Designing a minibinder against the GINS protein PSF3

The target is PSF3 from Cantharellales, a subunit of the GINS complex in DNA replication; the sequence here may cover just one domain. Its site is a largely helical surface mixing nonpolar and polar side chains.

Target: MDNDYWSIEGIYAQSQKIDCTFLTDVPNLGHLDGGDEPNIAAQTKMQLPFWLAGPLIINGHADPWVPQPFRLRVQKALNAEPKSVKLSQLVGTGGSWYNFGSQCSDLWSIISPDEPFSHELAEVLQKAFRSRMVELVDQAQNFGTGSGGDAAGNEFREGLESTERELFLLVQKSAQQAKQWAESTEKR

The starting binder, of 66 residues: MPSILSKLSPEQLKKFNRYGDELWRLLQKYFSAKAKGDDEEAEKTFKEFYEQIKKIFKFLPKAIAN

Backbone model:
Amino acid sequence: MDNDYWSIEGIYAQSQKIDCTFLTDVPNLGHLDGGDEPNIAAQTKMQLPFWLAGPLIINGHADPWVPQPFRLRVQKALNAEPKSVKLSQLVGTGGSWYNFGSQCSDLWSIISPDEPFSHELAEVLQKAFRSRMVELVDQAQNFGTGSGGDAAGNEFREGLESTERELFLLVQKSAQQAKQWAESTEKR
Amino acid sequence: MPSILSKLSPEQLKKFNRYGDELWRLLQKYFSAKAKGDDEEAEKTFKEFYEQIKKIFKFLPKAIAN
Repeated sequence: MDNDYWSIEGIYAQSQKIDCTFLTDVPNLGHLDGGDEPNIAAQTKMQLPFWLAGPLIINGHADPWVPQPFRLRVQKALNAEPKSVKLSQLVGTGGSWYNFGSQCSDLWSIISPDEPFSHELAEVLQKAFRSRMVELVDQAQNFGTGSGGDAAGNEFREGLESTERELFLLVQKSAQQAKQWAESTEKR
Repeated sequence: MPSILSKLSPEQLKKFNRYGDELWRLLQKYFSAKAKGDDEEAEKTFKEFYEQIKKIFKFLPKAIAN
């Protein structure tokens, strides 16, 4: 079986950090912030990896802050010009904006079910994906022919986060296989 | 080479967007499987994702020819 599905990004949504404020004293976790404290005092702010933060938040030990990649400024930018937003810069090397956002949407649906944020984020994620996929497919099928090499096209590709980069490669592969099949049929 | 998507009719573009919605659904399923550590479900979902991409490239040449 091919080991290249989602290559590096398969690790990274779980490694993404989320800002939390602790609601209770938490024993034996003070080392998570790099300090020497054995315990975490209530009202301490700390960035936690998402895989740890989730259980702490759900069990009432911490309050999360909306991560910067999903704050209102980013949502408004995506509504205005989805193709121009550099999603890769929001989540860093190897990060998946879509995966991290989906995890945040799920978390907020649990902890704040009466608030619209979870639903609004889910819609922003899907709308951004659909809108950017149009341009992504167009560029991926033309990559290497010179048509996708203008400055605007290069900036779009540089702004692709890890899920989109893997999709780009899969689209290129599929487009090449379709061309080879069509050319083989026409040789008859 | 001209953009293949600029040649689609409104009806064909709507069908293209439905492929996008299905890809999004599969991504959500994949993300959920990875979060659970369910590697078998993740692999199955990735195969479905790749098959959906292949359908796009079987659709696009035919849509242009019409």

All structures and binding effects described here come from calculation, not experiment. Each mutant is made from the best binder so far, the incumbent, and compared with it.

What does F57M do, given that binder Phe57, in helix 3, rests against target Gln141, Val171, Ser174 and Ala175? Predicted affinity increases greatly, and the mutant becomes the incumbent. Met57 keeps these partners except Gln141, while binder Asn17 gains contact with target Arg130. A flexible chain probably fits here better than a rigid ring.

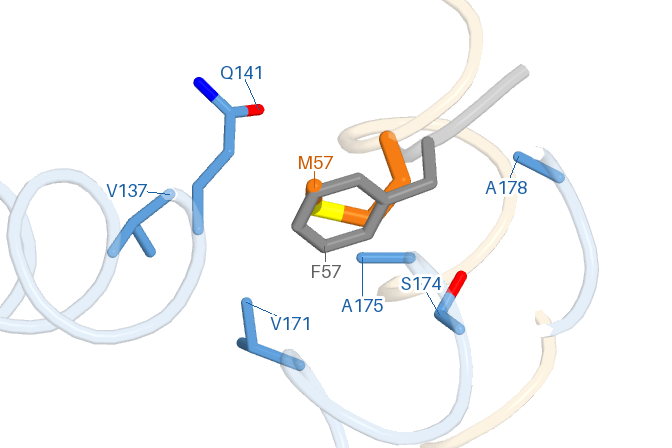
F57M near target Gln141, Val171, Ser174 and Ala175, with the old side chain gray, the new one orange and target residues blue. Dashes in these pictures mark polar contacts in a single prediction; the text counts only contacts that most of the models share.

Binder Tyr50, also in helix 3, lies on target Leu170; can it give up its hydroxyl through Y50F? The calculation strongly disfavors this and finds no reliable pose. The hydroxyl seems to matter, though the contacts do not show why.

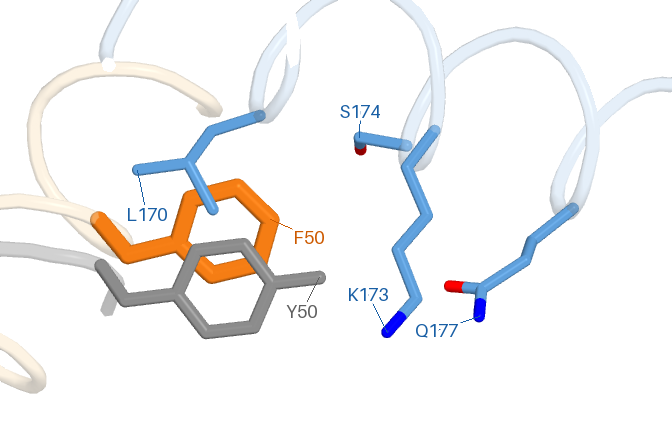
Y50F beside target Leu170, Lys173, Ser174 and Gln177.

How about L60R, where the binder's helix 3 leucine only grazes target Val137 and Gln141? Predicted affinity is much lower, with no dependable placement. Even a marginal position may lack room for a long, charged side chain.

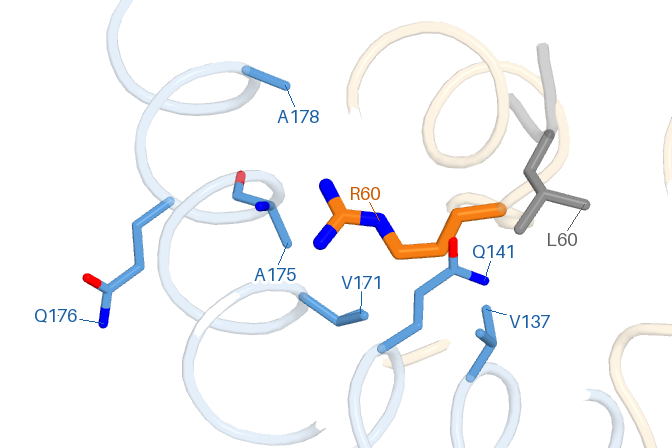
L60R laid onto the earlier pose, near target Val137, Gln141 and Val171.

Binder Ile53 nestles against target Leu167, Leu170 and Val171. What follows from I53N? It is predicted to be highly deleterious, leaving the pose uncertain. An amide among these greasy residues would likely shed water without finding hydrogen-bond partners.

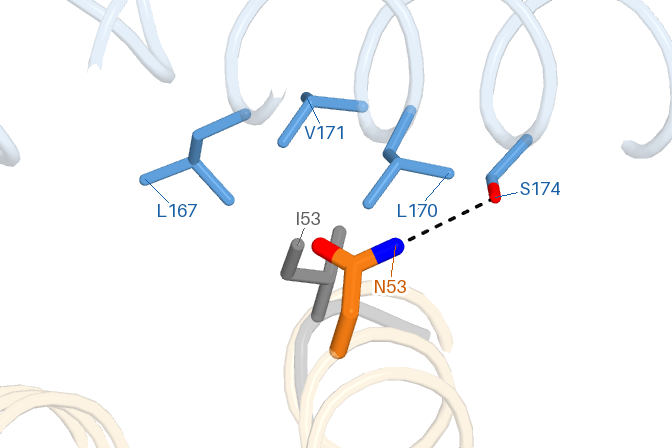
I53N among target Leu167, Leu170 and Val171.

In helix 2, binder Phe31 leans on target Tyr98 and Asn99. Does F31L suit that spot? Predicted affinity decreases sharply, and no convincing complex forms. Leucine remains hydrophobic but lacks the flat ring that these neighbours may need.

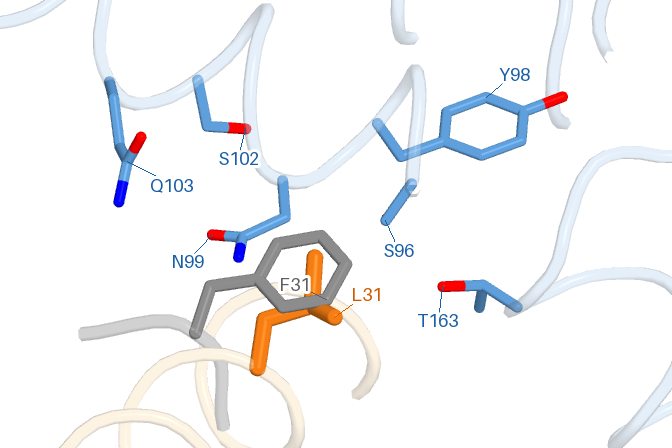
F31L near target Tyr98 and Asn99.

What if L23I, F31N, E40L and Y50V arrive together? Binder Leu23 touches target Phe129, Phe31 and Tyr50 sit as before, and Glu40 has no lasting partner. The mutant is heavily disfavored by the calculation and has no trustworthy pose. Losing both aromatic rings is a plausible cause, but no edit can be singled out.

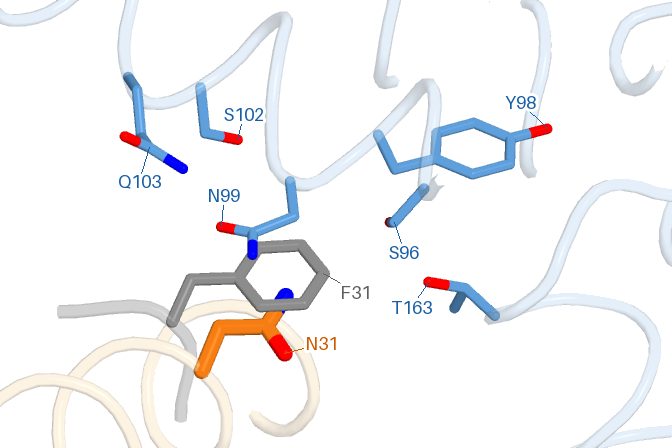
F31N near target Tyr98, Asn99 and Ser102.

At the binder's tip, loop residue Met1 touches target Ser147. How does M1N fare? It is predicted to be beneficial and is carried forward. Asn1 makes no persistent target contact, so the interface does not explain the gain; a polar residue may simply suit an exposed end.

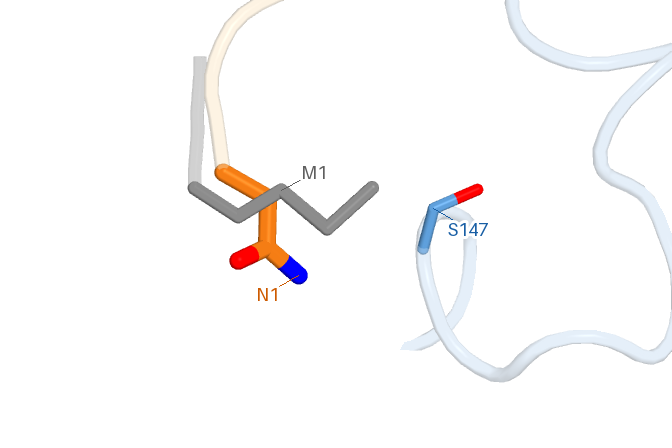
M1N with target Ser147.

Can F31I put a branched side chain where the binder's ring meets target Tyr98 and Asn99? Predicted affinity falls steeply, and the binder cannot be placed with confidence. As with leucine, hydrophobicity alone appears insufficient.

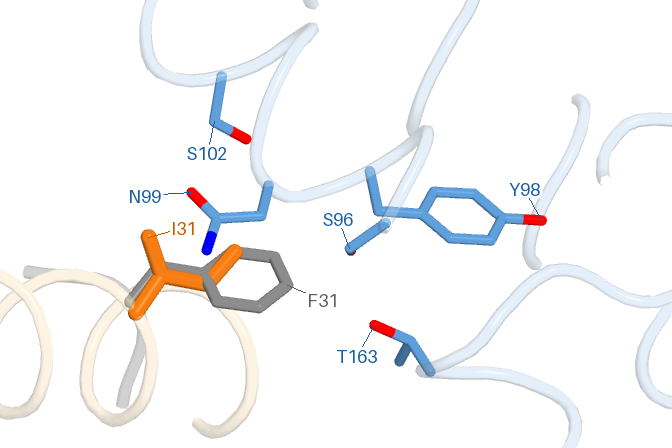
F31I beside target Tyr98, Asn99 and Thr163.

Binder Phe16, in helix 2, covers target Met133 and Val137. What comes of F16R? The calculation disfavors it by a wide margin, giving no credible pose. Arginine probably brings an unwelcome charge to a nonpolar patch suited to a ring.

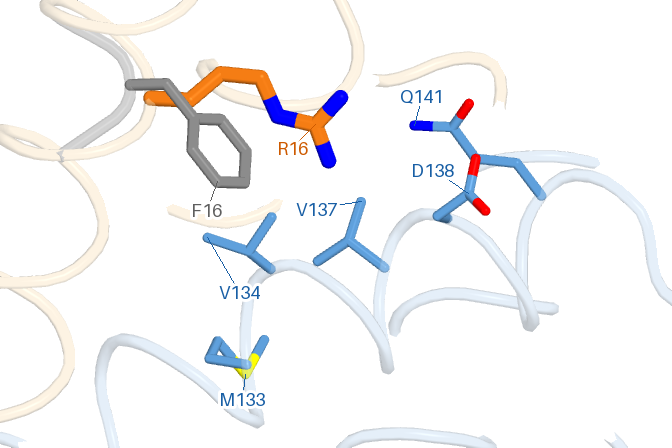
F16R near target Met133, Val134 and Val137.

Would F31M, offering a flexible chain in place of the binder ring on target Tyr98 and Asn99, serve? Predicted affinity is far lower, again without a reliable pose. Methionine's success at position 57 does not transfer, perhaps because this spot needs a broad, flat surface.

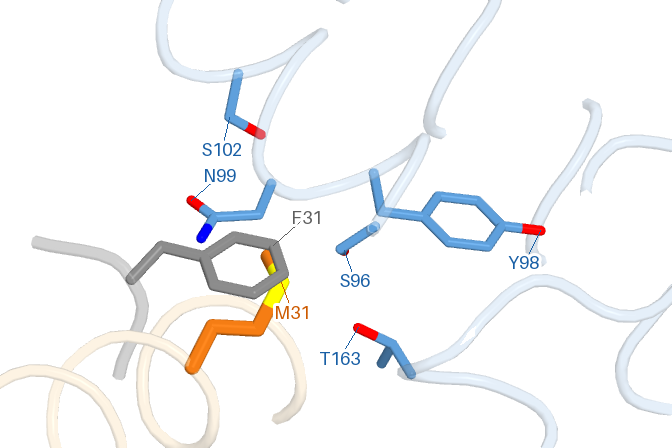
F31M near target Tyr98 and Asn99.

And F16Y, which adds a hydroxyl to the binder ring lying on target Met133 and Val137? Predicted affinity increases, making this the incumbent. The pose shifts, and Tyr16 contacts target Arg130 and Val134, hydrogen-bonding to their backbone. Binder Ile4 trades target Gln141 for Val134 and Glu135, while binder Asp21 loses its packing on Arg130. Tyrosine may help by keeping the ring while adding a polar anchor.

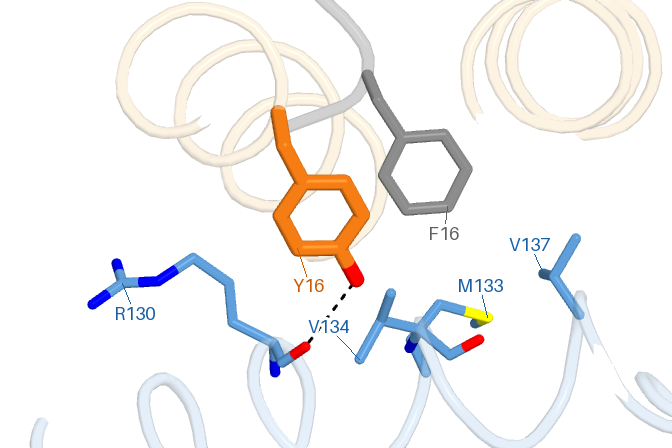
F16Y among target Arg130, Met133, Val134 and Val137.

Does F31I behave differently in this shifted complex, where binder Phe31 still meets target Tyr98 and Asn99? It is again predicted to be strongly deleterious. This time a pose emerges, but displaced: Ile31 touches target Asn99 and Thr163 without Tyr98, and binder Ile4 loses target Val134, Glu135 and Asp138. The ring may help position the whole binder.

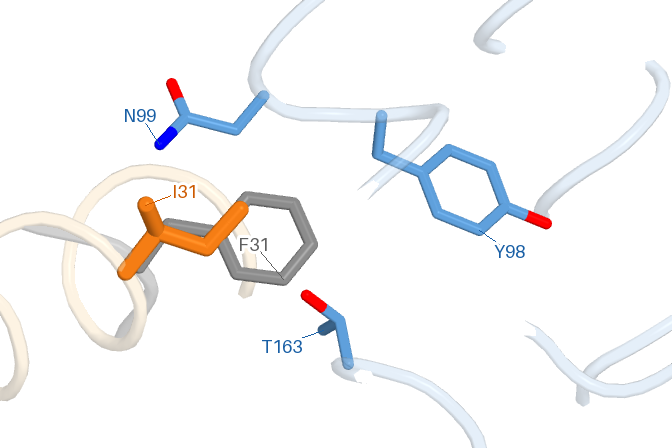
F31I near target Tyr98, Asn99 and Thr163, with the old binder laid onto the new pose.

Binder Asn17, in helix 2, rests on target Arg130; what does N17Y change? The edit is predicted to be about neutral, so the incumbent stays. Tyr17 meets the same arginine, suggesting that extra bulk adds little here.

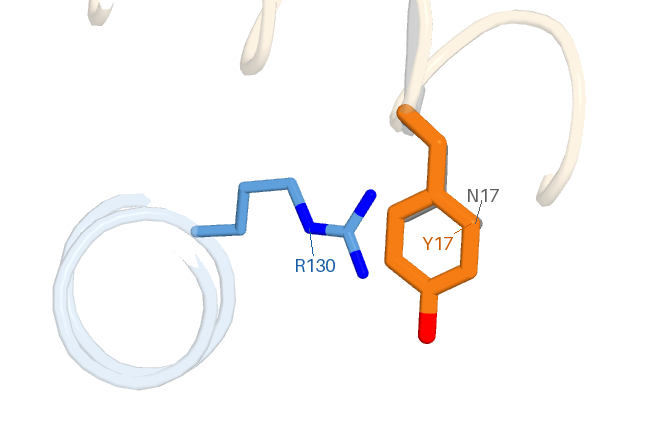
N17Y beside target Arg130.

What happens with I4M, in helix 1, where binder Ile4 touches target Val134, Glu135 and Asp138? Predicted affinity decreases, and the edit is dropped. Met4 retains Val134 and Asp138 but loses Glu135. The compact, branched isoleucine may sit more snugly.

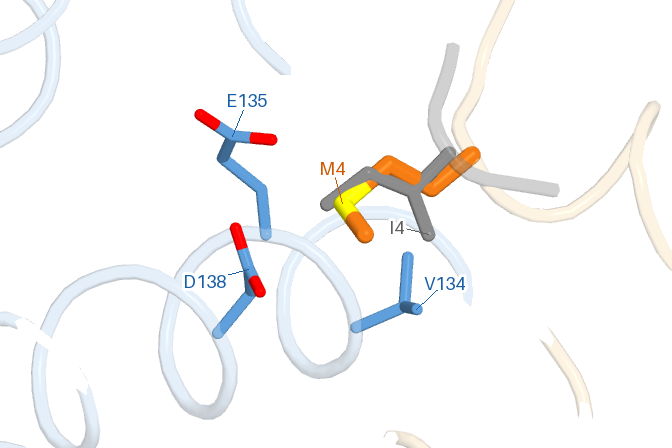
I4M near target Val134, Glu135 and Asp138.

How do S3P, A35N, I56M and P61I work in combination? Binder Ser3 and Pro61 just brush target Lys83 and Gln141 respectively, Ala35 has no stable partner, and Ile56 lies on target Val137. The calculation favors the mutant, and all its edits are kept.

In a shifted pose, binder Asn35 hydrogen-bonds to target Asn99 and touches Gln103, Met56 meets target Met133, Ile61 reaches target Ala178 and Lys179, and Pro3 skims target Asp138. Binder Ile4 gains a hydrogen bond from its backbone to Asp138, while Tyr16 loses its bond to the Arg130 backbone. Extending the interface may explain the gain, but no single edit can claim it.

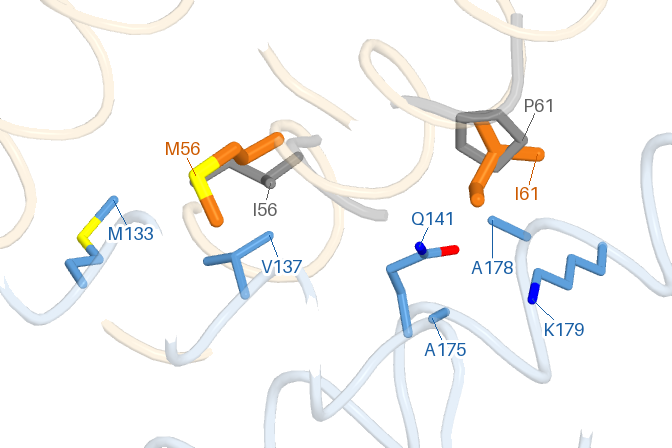
P61I and I56M near target Met133, Val137, Ala178 and Lys179, with the old binder laid onto the new pose.

What about G20E, W24H, M57Y and K58T together? Binder Gly20 lies lightly against target Phe129, Arg130 and Met133, and Trp24 contacts target Tyr98, Leu125, Gln126 and Phe129. Binder Met57 sits on target Val137, Val171, Ser174 and Ala175, and Lys58 on target Trp181. Predicted affinity is drastically lower, with no dependable pose. Crowding at position 20, a smaller ring at 24 or a ring's return at 57 could each contribute.

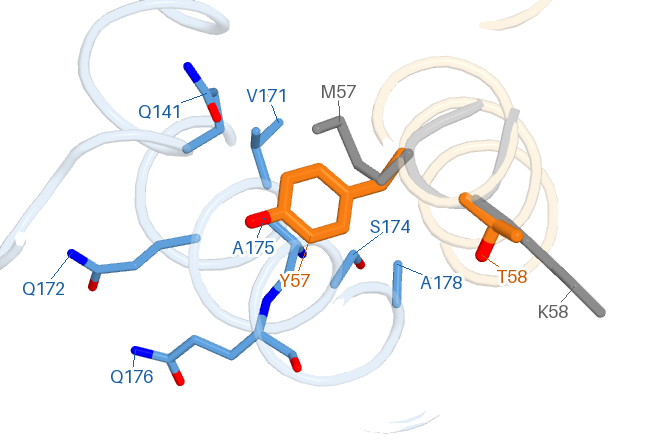
M57Y and K58T laid onto the earlier pose, near target Val171, Ser174 and Ala175.

The best design therefore carries M1N, S3P, F16Y, A35N, I56M, F57M and P61I. Its predicted affinity is far higher than the starting binder's, and its interface is modelled with confidence.

Its sequence: NPPILSKLSPEQLKKYNRYGDELWRLLQKYFSAKNKGDDEEAEKTFKEFYEQIKKMMKFLIKAIAN

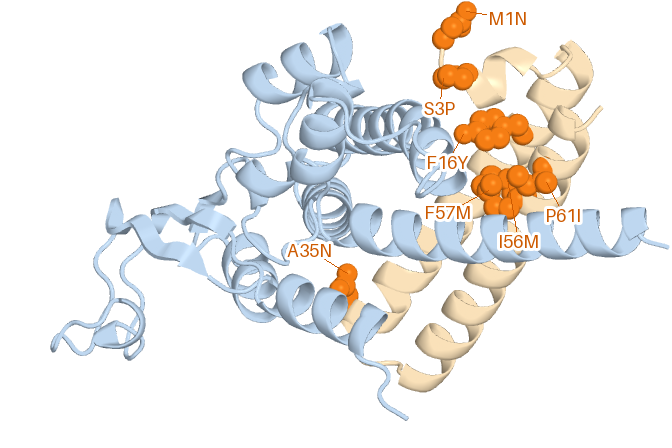
The final complex, with the target pale blue, the binder pale orange and side chains that differ from the start as orange spheres.

For this target, the predictions favor aromatic rings along binder helix 2: Phe31 against target Tyr98 and Asn99, and Tyr16 against target Met133. Binder Trp24 also covers target Tyr98 and Phe129, though it is never edited alone. Along helix 3 they favor Tyr50 with its hydroxyl, nonpolar Ile53 against target Leu167, Leu170 and Val171, and flexible Met57 against target Val171, Ser174 and Ala175. In helix 1, isoleucine is preferred to methionine at position 4.

Polar links complete the modelled interface, with binder Asn17 and Asp21 engaging target Arg130, binder Gln28 reaching target Ser102, and binder Asn35 reaching target Asn99. The calculations argue against aliphatic replacements at binder position 31, phenylalanine at 50 or 57, asparagine at 53, and arginine at 16 or 60.